Biochemist: This site on the HK97 gp10 family phage protein from Psychrobacter is a stretch of greasy helical surface bordered by charged side chains. How does a minibinder cover the one while satisfying the other?

Target: MTNDDWGTVEVQGLSELEDKLAELDNKLAGKAIYNALGYALTPVVKDAKKFAAKAKEPHTVVYPNGKKIDVKPGLLRTAIKKRRVPKSEMKGEFAQGAAMGMYIGTGRNKVYPNYWHFIERGTSTQPATPFIRPAFDNNVQLMIERFSQKLNENIDKYSE

Starting binder: ERRRRRFRRKRRRLFRVARRVAEETGNEEEGILAFIALGFSFLESDDDDDDDDELLRIFRSIFR

The predicted pose of the binder on its target:
Amino acid sequence: MTNDDWGTVEVQGLSELEDKLAELDNKLAGKAIYNALGYALTPVVKDAKKFAAKAKEPHTVVYPNGKKIDVKPGLLRTAIKKRRVPKSEMKGEFAQGAAMGMYIGTGRNKVYPNYWHFIERGTSTQPATPFIRPAFDNNVQLMIERFSQKLNENIDKYSE
Amino acid sequence: ERRRRRFRRKRRRLFRVARRVAEETGNEEEGILAFIALGFSFLESDDDDDDDDELLRIFRSIFR
């Protein structure tokens, strides 16, 4: 059957991509992949920040050591990052966001919104106002298309 | 040199995990999604003790 080519981006298989990347110098292959990952995740991070801005955040955060810090409105949005996360920080509920190339770290004034999990999943007394899951769910196909398009562009560019 | 060998190993592992997802779901695009979801954090990690099952568990916890 003939594929529809009405401007849609063709999605190549994993074996095809791996073979093409193996032909590149390792430094260039890494550059190609990392750039494509970032391009694919941009709309997800944008939506996550948009949804996080609508969340009702607590006035204070309390850490396991008993420390309390005041929370200004919009802290959660400022804590959403698109960057690599050290493996030592990829444990427990914190890891879910981090594993996706989206990282919930310290935000404004270096305050970590440790309550982000309760915002995402809710509690017995507050309904969920998810910001991570809908950002990914809304952009699954777009992520795949953007990644495939950008990665192929990068491979062509670096293959001469 | 040590960083380049680590990168190749992590790249191979990530593709292996992605292919396993594609095979298990019958959906090549889901395998690509796994590559995207895991790649940003794991591909450039300095840590060499990752394993395939750990990466699969992380991916499944996000979407399943």
């Amino acid at each position: 059957m003939t594929n529809d080519d009405w401007g849609t981006v063709e999605v190549q298989g994993l074996s095809e991509l791996e073979d093409k990347l193996a032909e590149l110098d390792n430094k260039l292959a890494g550059k190609a992949i990392y750039n494509a990952l970032g391009y694919a995740l941009t709309p997800v991070v944008k939506d996550a920040k948009k949804f996080a801005a609508k969340a009702k955040e607590p006035h204070t955060v309390v850490y396991p050591n008993g420390k309390k810090i005041d929370v200004k409105p919009g802290l959660l949005r400022t804590a959403i990052k698109k960057r690599r996360v050290p493996k030592s920080e990829m444990k427990g509920e914190f890891a879910q966001g981090a594993a996706m190339g989206m990282y919930i770290g310290t935000g404004r004034n270096k305050v970590y919104p440790n309550y982000w999990h309760f915002i995402e999943r809710g509690t017995s007394t507050q309904p969920a106002t998810p910001f991570i899951r809908p950002a990914f769910d809304n952009n699954v196909q777009l992520m795949i298309e953007r990644f495939s398009q950008k990665l192929n562009e990068n491979i062509d560019k670096y293959s001469e | 040199e040590r960083r380049r060998r680590r990168f190749r190993r992590k790249r191979r592992r990530l593709f292996r995990v992605a292919r396993r997802v594609a095979e298990e779901t019958g959906n090549e695009e889901e395998g690509i999604l796994a590559f995207i979801a895991l790649g940003f954090s794991f591909l450039e990690s300095d840590d060499d003790d990752d394993d395939d099952d750990e990466l699969l568990r992380i991916f499944r916890s996000i979407f399943r």

Structural biologist: The binder has three helices, with the second supplying much of the contact. All structures and binding effects here are computed, not measured.

Biochemist: What does the binder mutant with Phe15His and Phe63Gln do?

Structural biologist: It is predicted to be strongly deleterious, and cannot be placed reliably. In the starting design, Phe15 covers target Leu14, Leu17, Glu18 and Leu21, while Phe63 meets target Met100 and Phe136. Polar replacements probably suit these largely oily patches poorly.

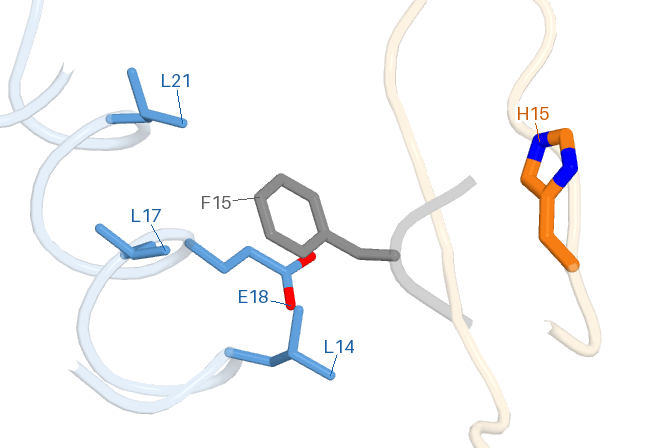
Phe15His, overlaid on the earlier pose, near Leu14, Leu17, Glu18 and Leu21, with the old side chain gray, the new orange and target residues blue. Throughout, dashed lines are the polar contacts of just the one model drawn; the text follows the consensus of the predictions, so the two can differ.

Biochemist: What about Glu28Asn with Leu38Ile?

Structural biologist: That pair is expected to diminish binding sharply, leaving the pose uncertain. Glu28, on helix 2, lies against target Gly13 and hydrogen-bonds to the Leu14 backbone, which a shorter, uncharged Asn may struggle to do. Leu38 only grazes target Ala99.

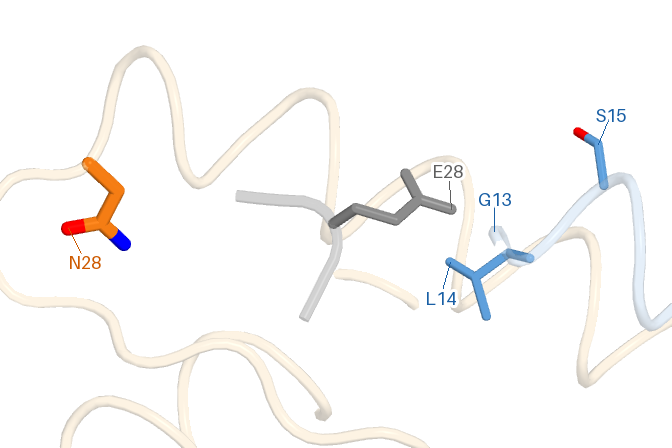
Glu28Asn, overlaid on the earlier pose, near target Gly13, Leu14 and Ser15.

Biochemist: And Arg8Ala with Phe15Trp?

Structural biologist: This is expected to be a weaker binder. On helix 1, Ala8 gives up most of Arg8's contact with target Asn26, while Trp15 keeps Phe15's partners. Binder Arg11 gains a hydrogen bond to Asn26, but Arg19 and Glu28 lose their packing against target Leu14, perhaps displaced by the larger ring.

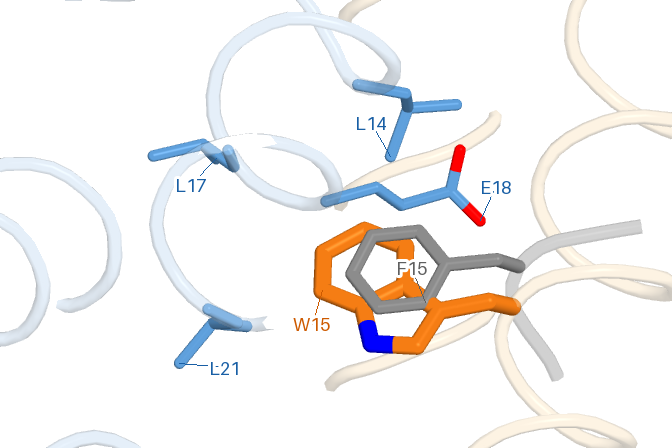
Phe15Trp beside target Leu14, Leu17, Glu18 and Leu21.

Biochemist: How do Ala37Trp and Ile62Leu fare?

Structural biologist: They are computed to be highly unfavorable, with no dependable placement. Ala37 on helix 2 and Ile62 on helix 3 both rest against target Met100. An indole may simply not fit where a methyl sits.

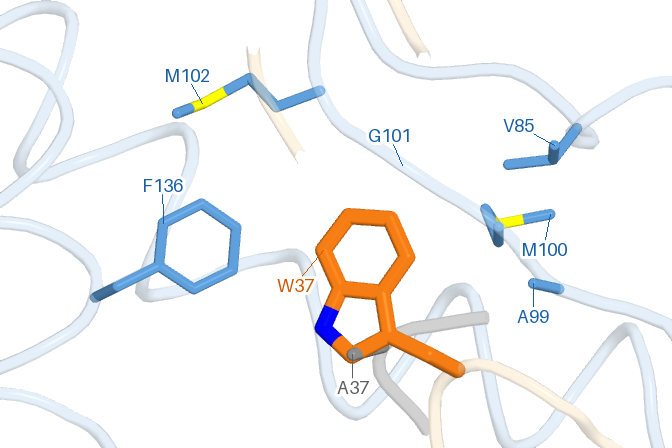
Ala37Trp amid target Ala99, Met100, Gly101 and Phe136.

Biochemist: What happens with Arg19Tyr and Ile36Leu?

Structural biologist: Predicted binding is greatly diminished, and the arrangement is unresolved. Arg19 leans on target Leu14 and forms a salt bridge with Glu18, which Tyr cannot make. Ile36 nestles against target Leu37, Met143 and Phe147, where different branching could also matter.

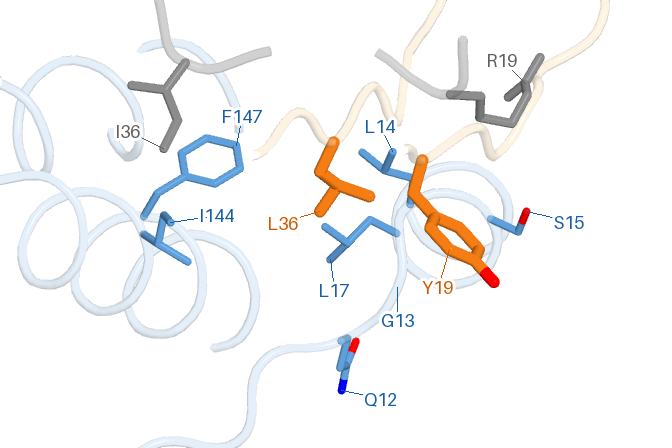
Ile36Leu and Arg19Tyr, overlaid on the earlier pose, with target Leu14, Leu17, Ile144 and Phe147.

Biochemist: Take Glu28Arg with Ser41Thr.

Structural biologist: That mutant is expected to be a far weaker binder, with no trustworthy pose. Both original residues hydrogen-bond to target backbone, Glu28 at Leu14 and Ser41 at Ala98. Arg cannot accept a hydrogen bond as a carboxylate does, and Thr's extra methyl may crowd the spot near target Met90.

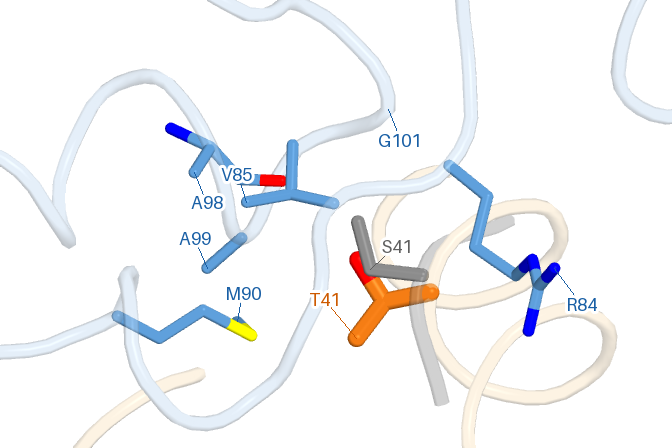
Ser41Thr, overlaid on the earlier pose, near target Met90, Ala98 and Ala99.

Biochemist: What of Glu29Met and Phe63Leu?

Structural biologist: Together they are predicted to be severely deleterious, and their position is undetermined. Glu29 touches target Ile144, and Phe63 touches Met100 and Phe136. Both replacements are hydrophobic, like those partners, so the contacts offer no clear explanation.

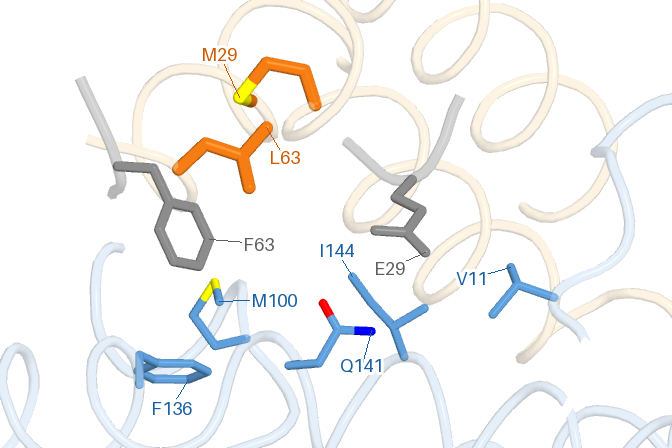
Phe63Leu and Glu29Met, overlaid on the earlier pose, with target Met100, Phe136 and Ile144.

Biochemist: And Ala37Phe with Leu38Met?

Structural biologist: The result is computed to be very unfavorable, again without a credible complex. Leu38 has little target contact to lose. As with Trp, a ring at binder position 37 may be too bulky beside target Met100. The starting design remains the current lead.

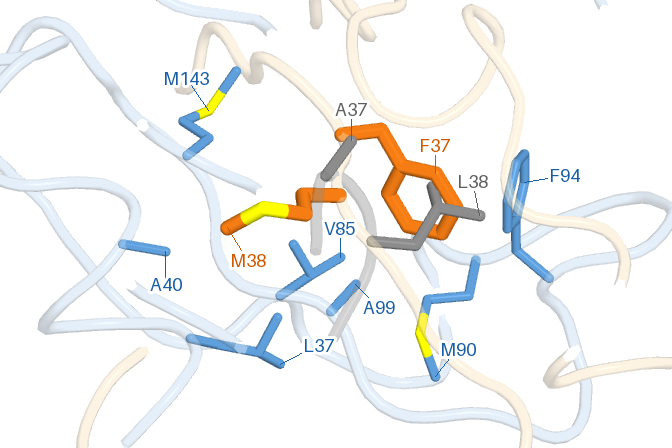
Ala37Phe and Leu38Met among target Leu37, Val85, Met90 and Ala99.

Biochemist: How about Phe40Leu with Glu44Phe?

Structural biologist: This is predicted to boost binding, and becomes the current lead. Leu40 keeps target Tyr34, Leu37 and Gly101, gives up Leu41, Lys82 and Arg83, and adds a backbone hydrogen bond to Arg84. In the loop after helix 2, Phe44 retains Glu44's Tyr34 contact and backbone bond to Arg84, and also reaches target Gly30 and Ile33. A ring plausibly covers that nonpolar surface better than a carboxylate, though the two changes share the credit.

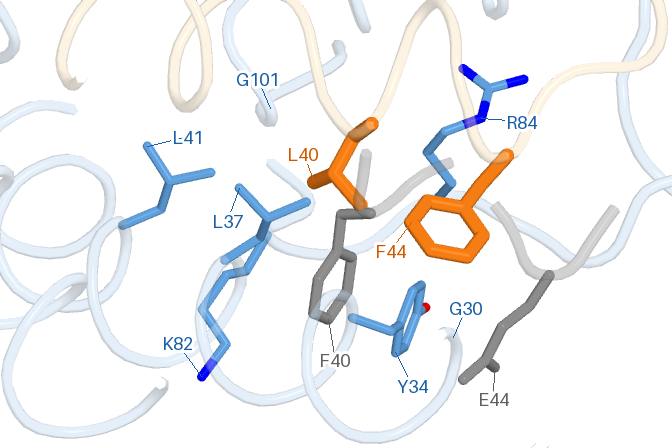
Phe40Leu and Glu44Phe with target Gly30, Tyr34, Leu37 and Arg84.

Biochemist: What do Arg4Glu and Ala37Val do?

Structural biologist: They are predicted to be beneficial, and both carry forward into the current lead. Binder position 4 only skims target Asn26 either way. Ala37 by now just brushes target Ala99 and Met100, whereas Val37 reaches Phe136. Binder Leu33 also gains Phe136, and Phe42 gains target Lys87 and Met90. Valine seems to fill a modest hydrophobic gap.

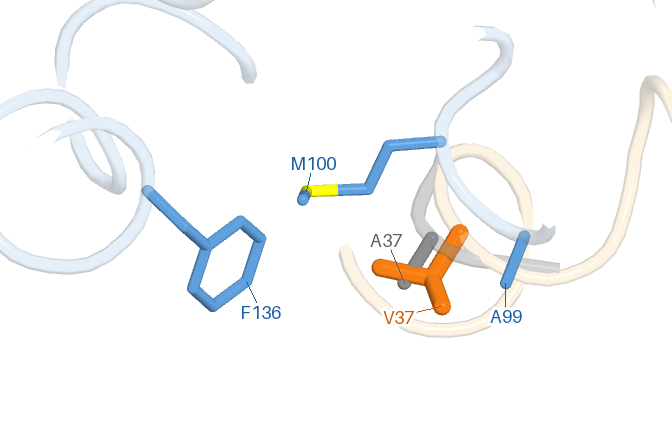
Ala37Val beside target Ala99, Met100 and Phe136.

Biochemist: And Leu40Arg with Leu43Phe?

Structural biologist: That is expected to be a much weaker binder. Arg40 keeps target Tyr34 but trades Leu37 for Leu41, while Phe43 meets Ile33 just as Leu43 does. Putting a charge among these hydrophobic residues is the likelier cost, despite new contacts from binder Phe7 to target Asn26 and Ala29.

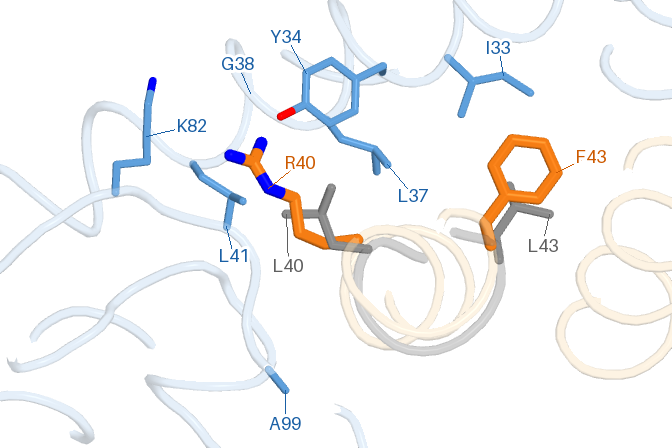
Leu40Arg and Leu43Phe near target Ile33, Tyr34, Leu37 and Leu41.

Biochemist: What about Glu28Asn with Phe35Arg?

Structural biologist: It is computed to be strongly unfavorable, and no pose is convincing. Glu28's bond to the target Leu14 backbone is again at stake. Phe35 lies against target Ile33 and Phe147, an oily setting that would poorly compensate a charge.

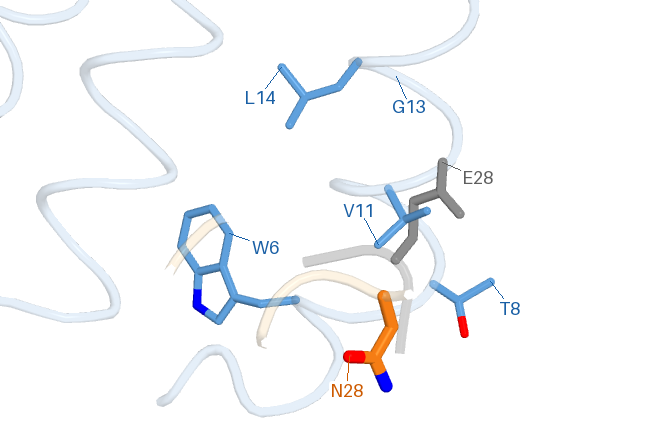
Glu28Asn near target Val11, Gly13 and Leu14.

Biochemist: How does Arg8Lys with Phe44Met compare?

Structural biologist: It is predicted to diminish binding. Lys8 preserves the contact with target Asn26. Met44, however, leaves target Gly30, Ile33, Tyr34 and Leu37 for Arg83 and Arg84, and loses the backbone hydrogen bond. Binder Asp47 also loses its salt bridge to target Lys87. The flat ring may hold this loop in place better than a flexible chain.

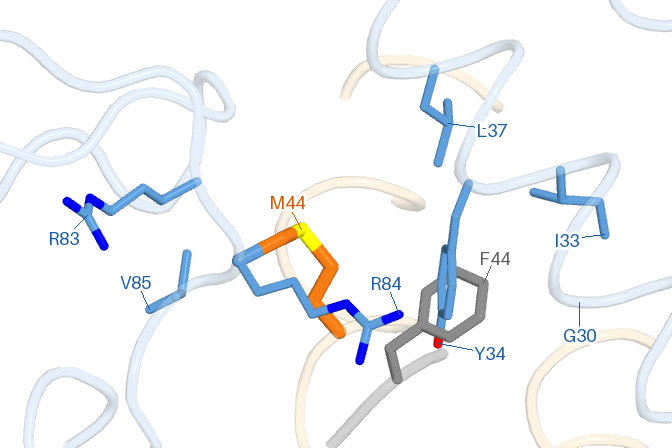
Phe44Met with target Ile33, Tyr34, Arg83 and Arg84.

Biochemist: And Arg11Lys with Arg19Tyr?

Structural biologist: This mutant is predicted to be highly deleterious, with its placement in doubt. Arg11 has only glancing contacts around target Leu21 and Ile33, and Lys keeps its charge. Suspicion falls more on losing Arg19's salt bridge to target Glu18.

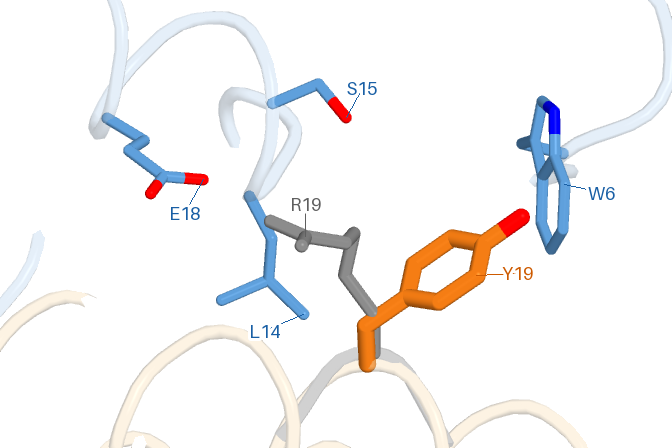
Arg19Tyr, overlaid on the earlier pose, near target Leu14, Ser15 and Glu18.

Biochemist: What comes of Arg19Leu and Glu23Tyr?

Structural biologist: A far weaker binder is expected, and the complex is poorly defined. Glu23, on helix 1, has no consistent target partner. Leu19 could offer a greasy surface to target Leu14, but like Tyr it cannot pair with Glu18, suggesting that the charge matters.

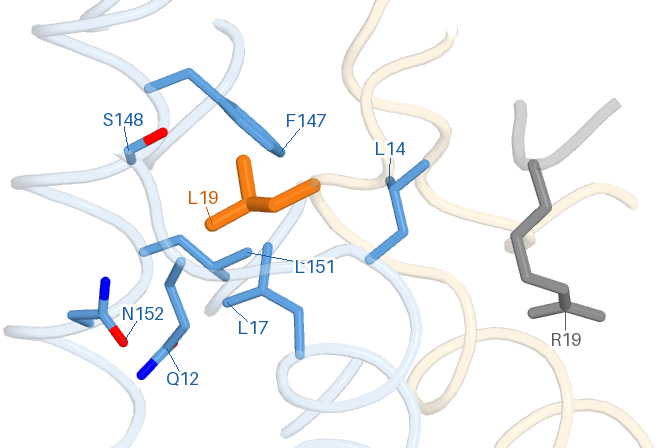
Arg19Leu, overlaid on the earlier pose, near target Gln12, Leu14 and Leu17.

Biochemist: Consider Glu4Arg with Phe63Met.

Structural biologist: The pair is predicted to be neutral, so the current lead stays. Arg4 makes a backbone hydrogen bond to target Asn26, and Met63 keeps Phe63's contact with target Phe136. Restoring Arg4 without a net penalty hints that Val37 drove the earlier gain, though the two changes here could offset each other.

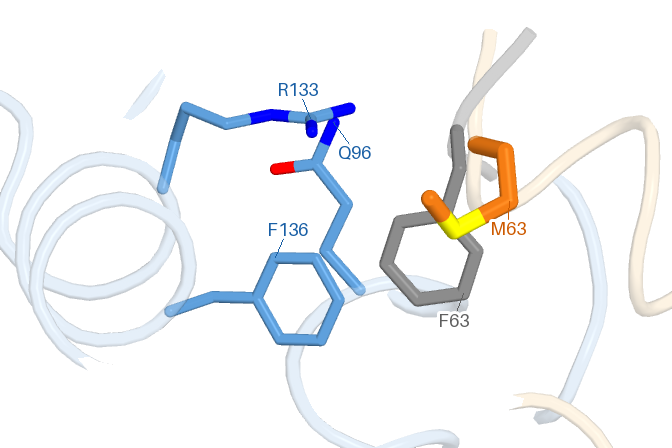
Phe63Met near target Gln96, Arg133 and Phe136.

Biochemist: And Val37Ser with Phe42Leu?

Structural biologist: They are computed to be unfavorable. Small, polar Ser37 keeps only a faint touch on target Phe136, and Leu42 loses Phe42's hold on target Lys87 and Met90. Binder Asp47 and Asp49 also lose their salt bridges to Lys87. Reduced hydrophobic coverage at either position could be responsible.

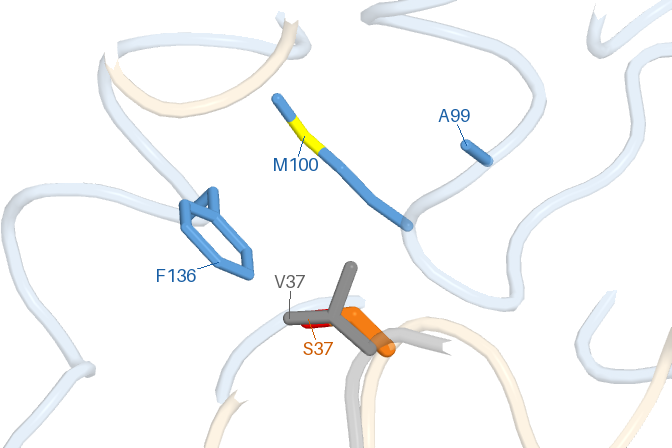
Val37Ser beside target Ala99, Met100 and Phe136.

Biochemist: Which design comes out best overall?

Structural biologist: The one carrying Arg4Glu, Ala37Val, Phe40Leu and Glu44Phe. It is expected to be a stronger binder than the start, and its interface is predicted with confidence.

Final binder: ERRERRFRRKRRRLFRVARRVAEETGNEEEGILAFIVLGLSFLFSDDDDDDDDELLRIFRSIFR

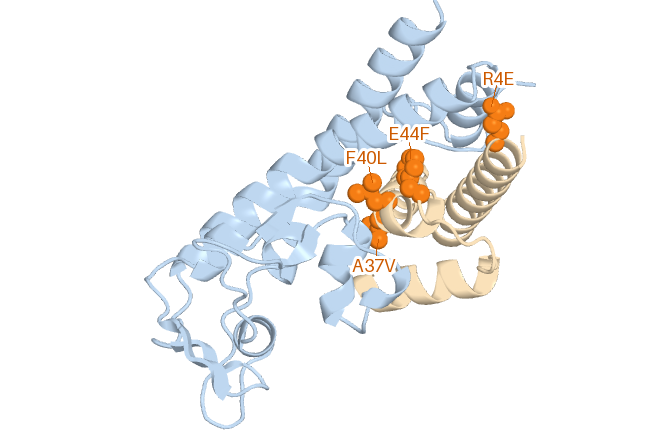
The whole final complex, with the target pale blue, the binder pale orange and side chains that differ from the start as orange spheres.

Biochemist: So what does this target want from a binder?

Structural biologist: The predictions favor a hydrophobic helix 2, with Ile32, Leu33, Phe35 and Ile36 covering the surface around target Ile144 and Phe147. They favor a compact Val37 against target Phe136, Leu40 paired with an aromatic Phe44 over target Tyr34 and Leu37, and Phe42 by target Met90. Binder Phe15 suits the target Leu14 patch, and position 63 appears to accept Phe or Met.

Around that core, they favor keeping the polar anchors: Arg19 to target Glu18, Glu28 and Ser41 to target backbone, and the loop aspartates to target Lys87. They disfavor rings or Ser at binder position 37, positive charge at 35 or 40, and replacing Arg19 or Glu28. Because every mutant carries two changes, each single-position preference remains an inference.